Client: The target is hemerythrin from Intrasporangium chromatireducens.

Target sequence: MVDTTRLAATLSSQHETIRRLLAGVRDTAGDERRLAFDAFSKFLAAHEGIEVEAMHTPVRDVLADPDVARSRIHEETTALLAMAHLEGMDVDGLDFVDAFDELSTSVTDHAAAEEGEELPAIAARLGQADVDRIQQALEAVPRLAELTPEGATTFAARVDAVRGTVAGA

Starting minibinder: MSKELMEEAKEEARELVVFHAKFEEVTEENFDEVADFIYYLIEFFFRVKLTDDDKAQLKKAMYEEAKKL

Consultant: Every structure and outcome here is a computed prediction, with no binding measurements behind it.

Client: Does Lys22→Tyr/Tyr40→Met/Phe44→Glu make this a better binder in the predictions?

Consultant: No, a far worse one. Binder position 22 loses its salt bridge to target Glu102, and Met40 abandons the tyrosine's contacts with target Ala156 and Asp160. Glu44 trades packing against target Leu80, Val159 and Arg163 for a backbone hydrogen bond with that arginine. Any of these losses could matter. The starting design remains the parent, the best so far on which mutants are built.

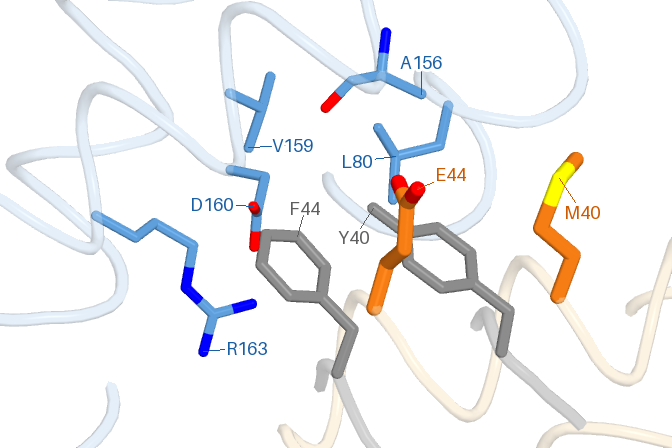
Phe44→Glu and Tyr40→Met, with old side chains gray, new ones orange, and target Leu80, Ala156, Val159, Asp160 and Arg163 blue. These views use one predicted model apiece and draw its polar contacts as dashes; the text follows the consensus of the predictions, so the two can differ.

Client: After His20→Asn, how well is it expected to bind?

Consultant: Probably better than before, so this mutant becomes the parent. Asn20, in the first helix, keeps the hydrogen bond to target His85 but drops the ring's contact with target Leu81. A compact amide may supply that bond with less crowding.

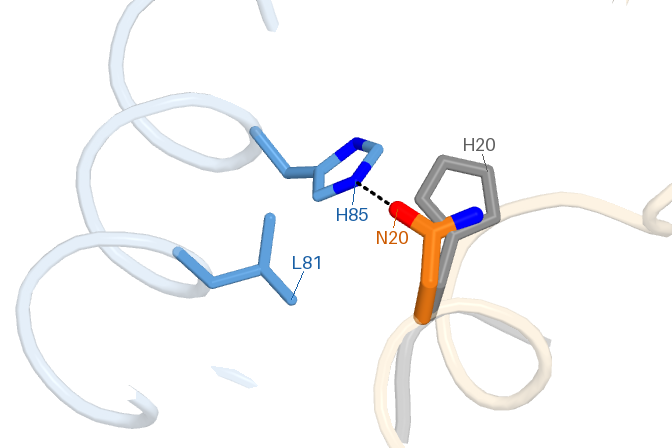
His20→Asn beside target Leu81 and His85.

Client: Is the target predicted to be held less tightly after Leu5→Glu/Ala56→Glu?

Consultant: No, more tightly, and both substitutions carry forward. Neither position, in the first and third helices respectively, steadily touches the target. Elsewhere, binder Glu8 takes over the salt bridge to target Arg70 from Glu12, and binder Leu41 settles against target Thr77 and Leu81. The benefit seems indirect, and its source is unclear.

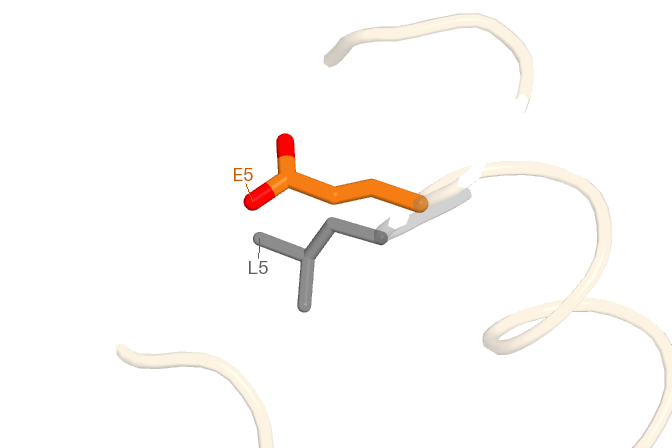
Leu5→Glu, with no target residue near enough to show.

Client: True or false: with Phe19→Tyr, modelled binding falls short of the parent's.

Consultant: False; it is about as good, and the parent stays. Either ring at this first-helix position lies against target Thr78, Leu81 and Ala82, so the hydroxyl appears to add little.

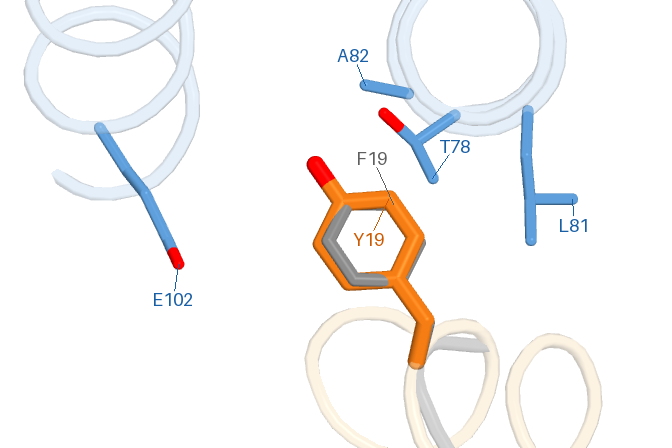
Phe19→Tyr with target Thr78, Leu81, Ala82 and Glu102.

Client: Does Glu8→Tyr/Phe19→Tyr raise, lower or preserve predicted binding?

Consultant: It lowers it. Tyr19 alone is neutral, which points to binder position 8. Tyr8 rests against target Arg70 and hydrogen-bonds to its backbone, but that apparently cannot replace the glutamate's charge pairing.

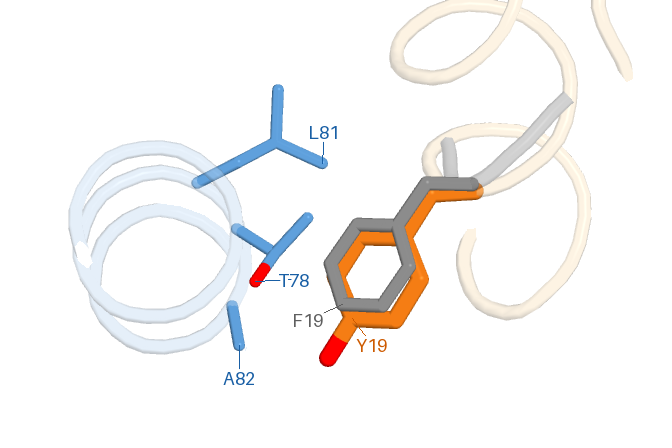
Phe19→Tyr beside target Thr78, Leu81 and Ala82.

Client: Could Tyr40→Ile/Leu41→Phe boost the computed affinity?

Consultant: No, it likely reduces it. In the binder's second helix, Ile40 loses the packing against target Ala156 and Asp160 and has no hydroxyl to offer the aspartate. Phe41 still meets target Leu80 and Leu81 but misses Thr77. Being hydrophobic seems insufficient for this pair.

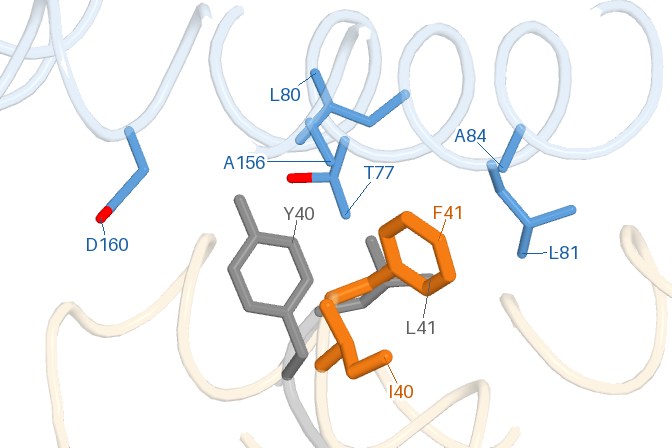
Leu41→Phe and Tyr40→Ile with target Thr77, Leu80, Leu81, Ala156 and Asp160.

Client: Does Phe19→Leu/Arg47→His/Met62→Leu give a better predicted binder?

Consultant: Yes, it does, and all three enter the parent. In a binder loop, Arg47 pairs with target Glu53 but sits near the like charge of target Arg163. His47 hydrogen-bonds to Glu53 instead, plausibly easing repulsion. Leu19 keeps target Thr78 and Leu81 while releasing Ala82, and position 62, in the third helix, has no lasting contact either way. No one substitution can take the credit.

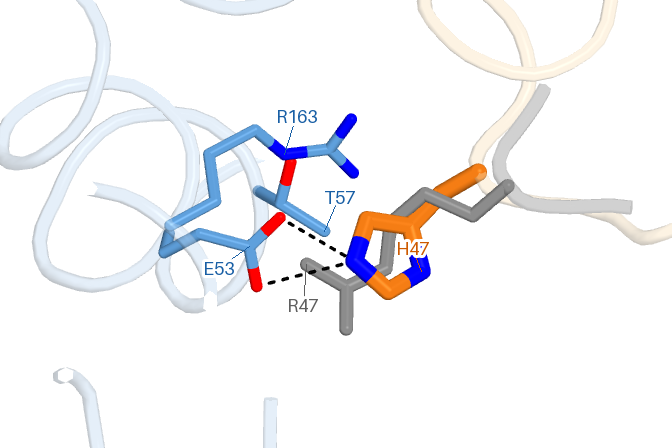
Arg47→His with target Glu53, Thr57 and Arg163.

Client: How does modelled binding fare after Leu19→Met/Asn20→Met/Phe46→Trp?

Consultant: Probably far less well than before. Met20 touches target Leu81 but forfeits the hydrogen bond to His85, one plausible cause. Met19 adds contact with target Ala82, while Trp46, like the phenylalanine it replaces, only grazes the target. Binder Phe23 also slips off target Met89.

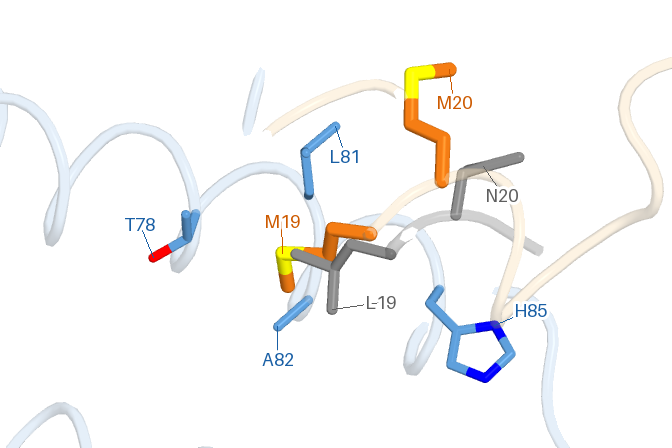
Leu19→Met and Asn20→Met with target Thr78, Leu81, Ala82 and His85.

Client: Should we expect a looser hold after Glu33→Asp/Tyr63→Phe?

Consultant: No, about an equally tight one is predicted, so the parent stands. These conservative changes in the second and third helices make no stable target contact before or after.

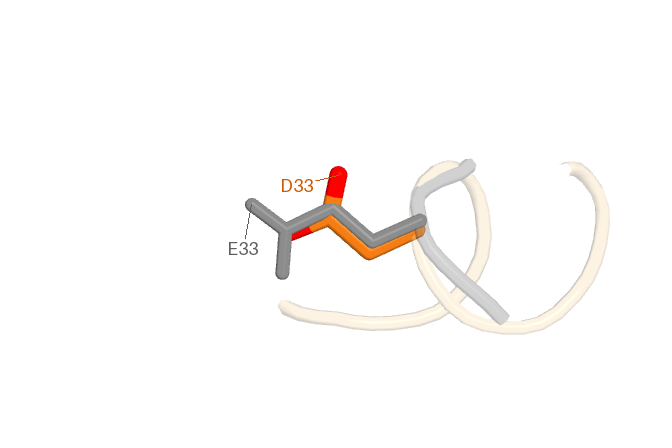
Glu33→Asp, with no target residue within drawing range.

Client: True or false: Glu8→Ser/Leu41→Lys is predicted to bind less well than the parent.

Consultant: True, far less well. The mutant cannot be placed reliably on the target, so its contacts are unknown. Serine lacks the charge that pairs with target Arg70, and lysine would bring a charge against target Leu80 and Leu81. Both could contribute.

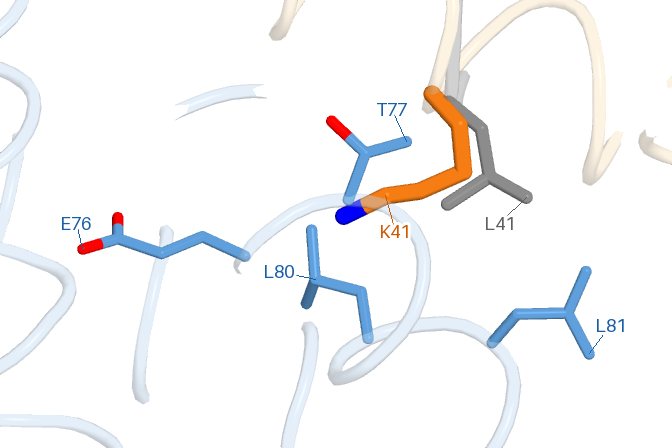
Leu41→Lys, overlaid on the parent's pose, with target Glu76, Thr77, Leu80 and Leu81.

Client: Is computed binding raised, lowered or preserved by Glu24→Arg/Tyr40→Arg?

Consultant: Lowered. Arg24, in a binder loop, makes fuller contact with target His85, and Arg40 forms a salt bridge with target Asp160. However, the tyrosine's packing against target Leu80, Ala156 and Asp160 disappears, suggesting that a charge pair does not make up for the ring.

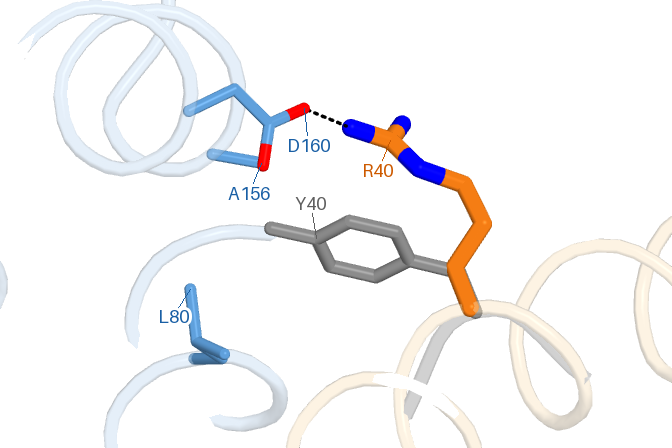
Tyr40→Arg with target Leu80, Ala156 and Asp160.

Client: Could Leu41→Gln/Phe46→Tyr strengthen predicted binding?

Consultant: No, it likely weakens it greatly. Leu41 nestles against target Thr77, Leu80 and Leu81, whereas Gln41 only brushes the first two. Binder position 46 goes from marginal contact to nothing steady. A polar amide probably suits the leucine patch poorly, though its effect is not isolated.

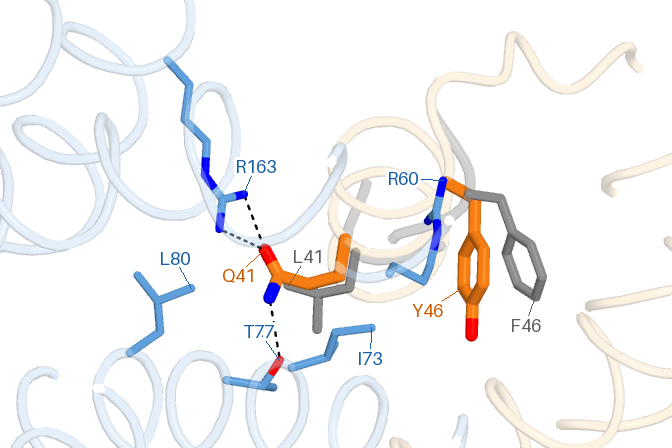
Leu41→Gln and Phe46→Tyr, with the parent overlaid on the new pose, near target Arg60, Ile73, Thr77 and Leu80.

Client: Does Phe37→Leu improve the binder in the predictions?

Consultant: No, it is much the same, and Phe37 stays. Leucine at this second-helix position keeps target Ala84 and lets go of Leu81. Other binder residues also cover that target leucine, which may explain the tolerance.

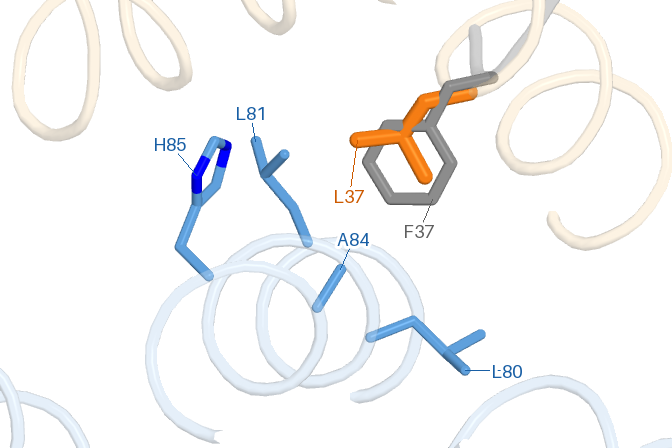
Phe37→Leu with target Leu80, Leu81, Ala84 and His85.

Client: After Phe44→Val/Phe45→Tyr/His47→Gln, how well is it expected to bind?

Consultant: Probably less well than before. The parent's Phe44, late in the second helix, spans target Val52, Ile73, Glu76, Thr77, Leu80 and Arg163, while the short valine reaches only Leu80. Tyr45 keeps target Ile73 and His74 but loses Arg70 and Thr77, and Gln47 loses the hydrogen bond to target Glu53. Contact thins at every changed position, so the cost may be shared.

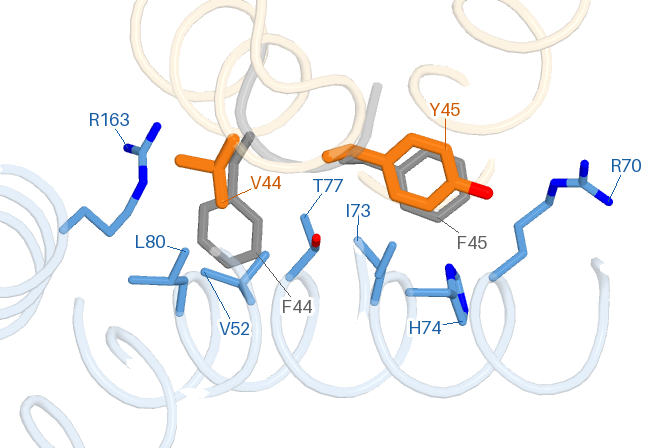
Phe45→Tyr and Phe44→Val with target Val52, Arg70, Ile73, His74, Thr77, Leu80 and Arg163.

Client: Is the modelled grip weaker after Leu41→Asn/Phe45→Met?

Consultant: Yes, much weaker. Asn41 retains target Thr77 but leaves Leu80 and Leu81, and Met45 retains target Ile73 and Thr77 but leaves Arg70 and His74. This fits a need for nonpolar bulk at binder position 41, although Met45 may contribute.

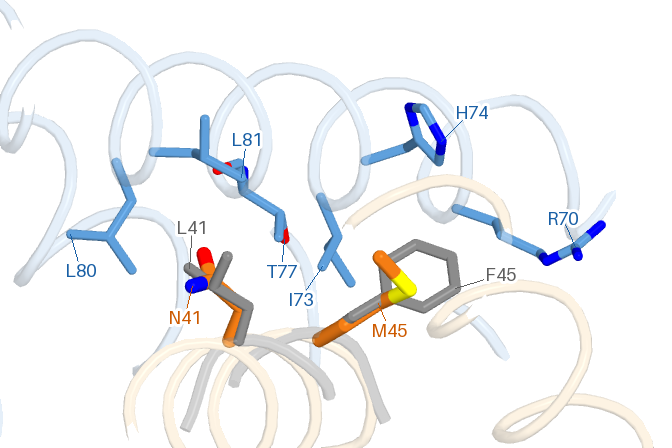
Phe45→Met and Leu41→Asn with target Arg70, Ile73, His74, Thr77, Leu80 and Leu81.

Client: True or false: with Asn20→His/Phe45→Glu, predicted binding no longer matches the parent's.

Consultant: False; it roughly matches, and the parent is kept. His20 still hydrogen-bonds to target His85. Glu45 lies along target Ile73, His74 and Thr77 and adds a hydrogen bond to the threonine, so a ring seems dispensable there. Since His20 reverses an earlier gain, the two effects might offset each other.

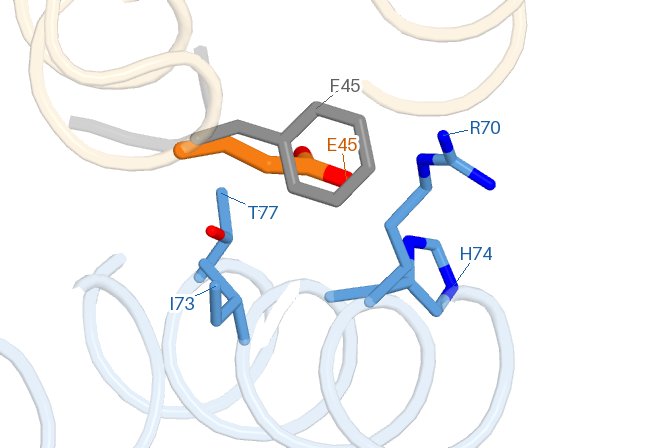
Phe45→Glu with target Arg70, Ile73, His74 and Thr77.

Client: Does Leu19→Glu raise, lower or preserve the expected affinity?

Consultant: It roughly preserves it, and Leu19 stays. Glu19 keeps target Leu81, loses Thr78 and approaches the like charge of target Glu102. The contacts do not explain why this costs so little.

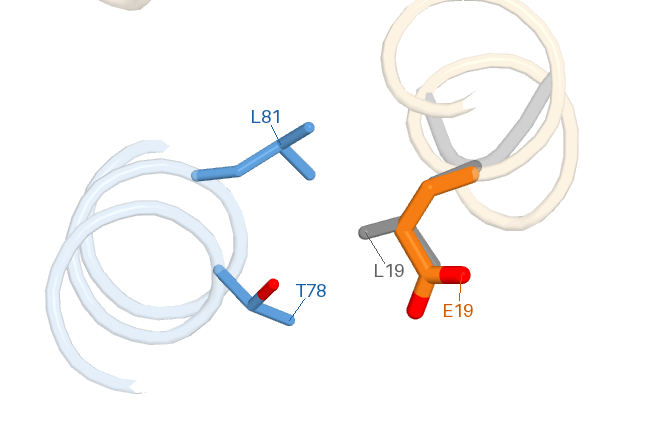
Leu19→Glu beside target Thr78 and Leu81.

Client: Could Phe23→Ile/Phe44→Met/Phe45→His boost modelled binding?

Consultant: No, it likely cuts it sharply, and no trustworthy bound arrangement emerges. In the parent, Phe23 ends the first helix against target Leu81, Ala82, His85, Met89 and Ala99, while Phe44 and Phe45 cover the area around target Ile73 and Thr77. Replacing these rings together may loosen both ends of the interface.

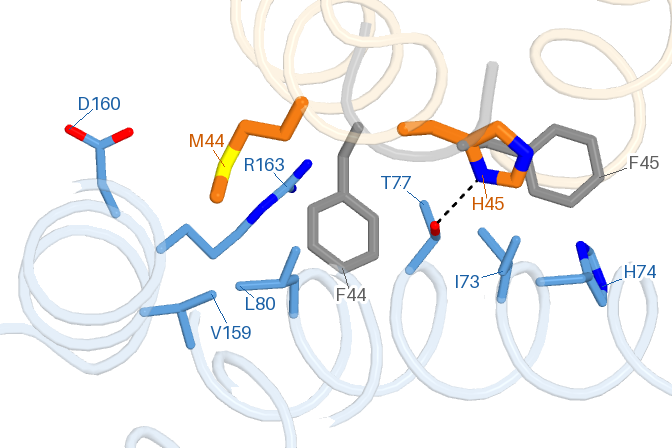
Phe44→Met and Phe45→His with target Ile73, His74, Thr77, Leu80 and Arg163.

Client: Does Phe23→Leu/Tyr40→His make a better predicted binder?

Consultant: No, a worse one. Of the phenylalanine's target partners, Leu23 keeps only His85. His40 preserves the hydrogen bond to target Asp160 but loses the tyrosine's packing there and against Leu80 and Ala156. The smaller side chains appear to cover too little surface.

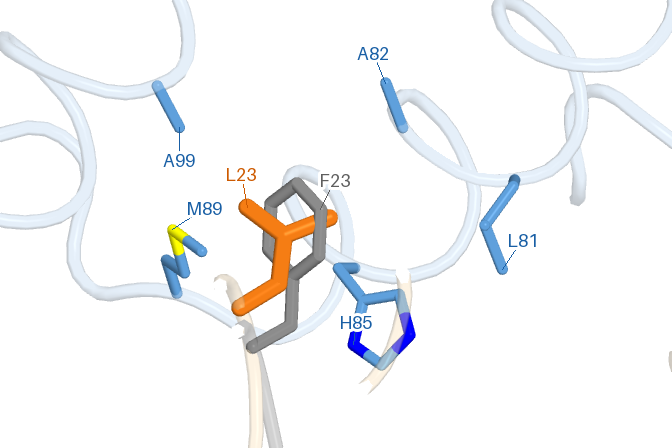
Phe23→Leu with target Leu81, Ala82, His85, Met89 and Ala99.

Client: Which design comes out best overall?

Consultant: The one carrying Leu5→Glu/Phe19→Leu/His20→Asn/Arg47→His/Ala56→Glu/Met62→Leu. It is predicted to be far better than the start, with a confidently modelled interface.

Final sequence: MSKEEMEEAKEEARELVVLNAKFEEVTEENFDEVADFIYYLIEFFFHVKLTDDDKEQLKKALYEEAKKL

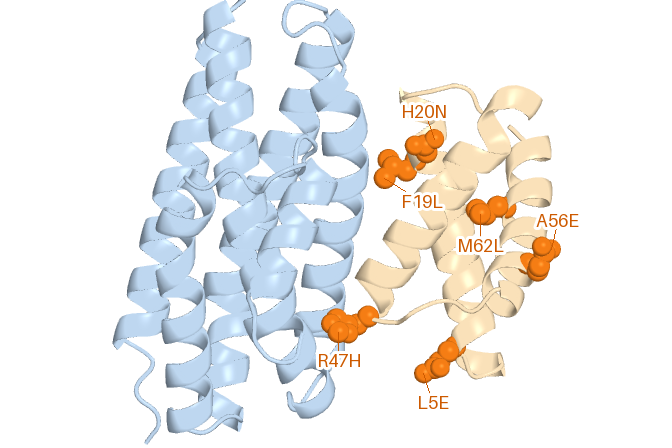
The final complex, with the target pale blue, the binder pale orange, and side chains that differ from the start as orange spheres.

Client: What does this target want from a binder?

Consultant: The predictions favor broad nonpolar coverage of the target helix bearing Ile73, Thr77, Leu80 and Leu81. The binder supplies it through leucines at 16 and 41, phenylalanines at 23 and 44, and Tyr40, which both packs and hydrogen-bonds to target Asp160. Much of this is inferred from combined substitutions, and Leu16's role from contacts alone.

Around that core, they favor matched polar groups on the binder: Glu8 for target Arg70, Glu12 for target His74, Asn20 for target His85 and His47 for target Glu53. Binder positions 19 and 37, and perhaps 45, allow some variety. The predictions argue against polar or charged residues at 41, giving up the large rings at 23, 40 and 44, and removing the acid at 8 or the hydrogen bond at 20.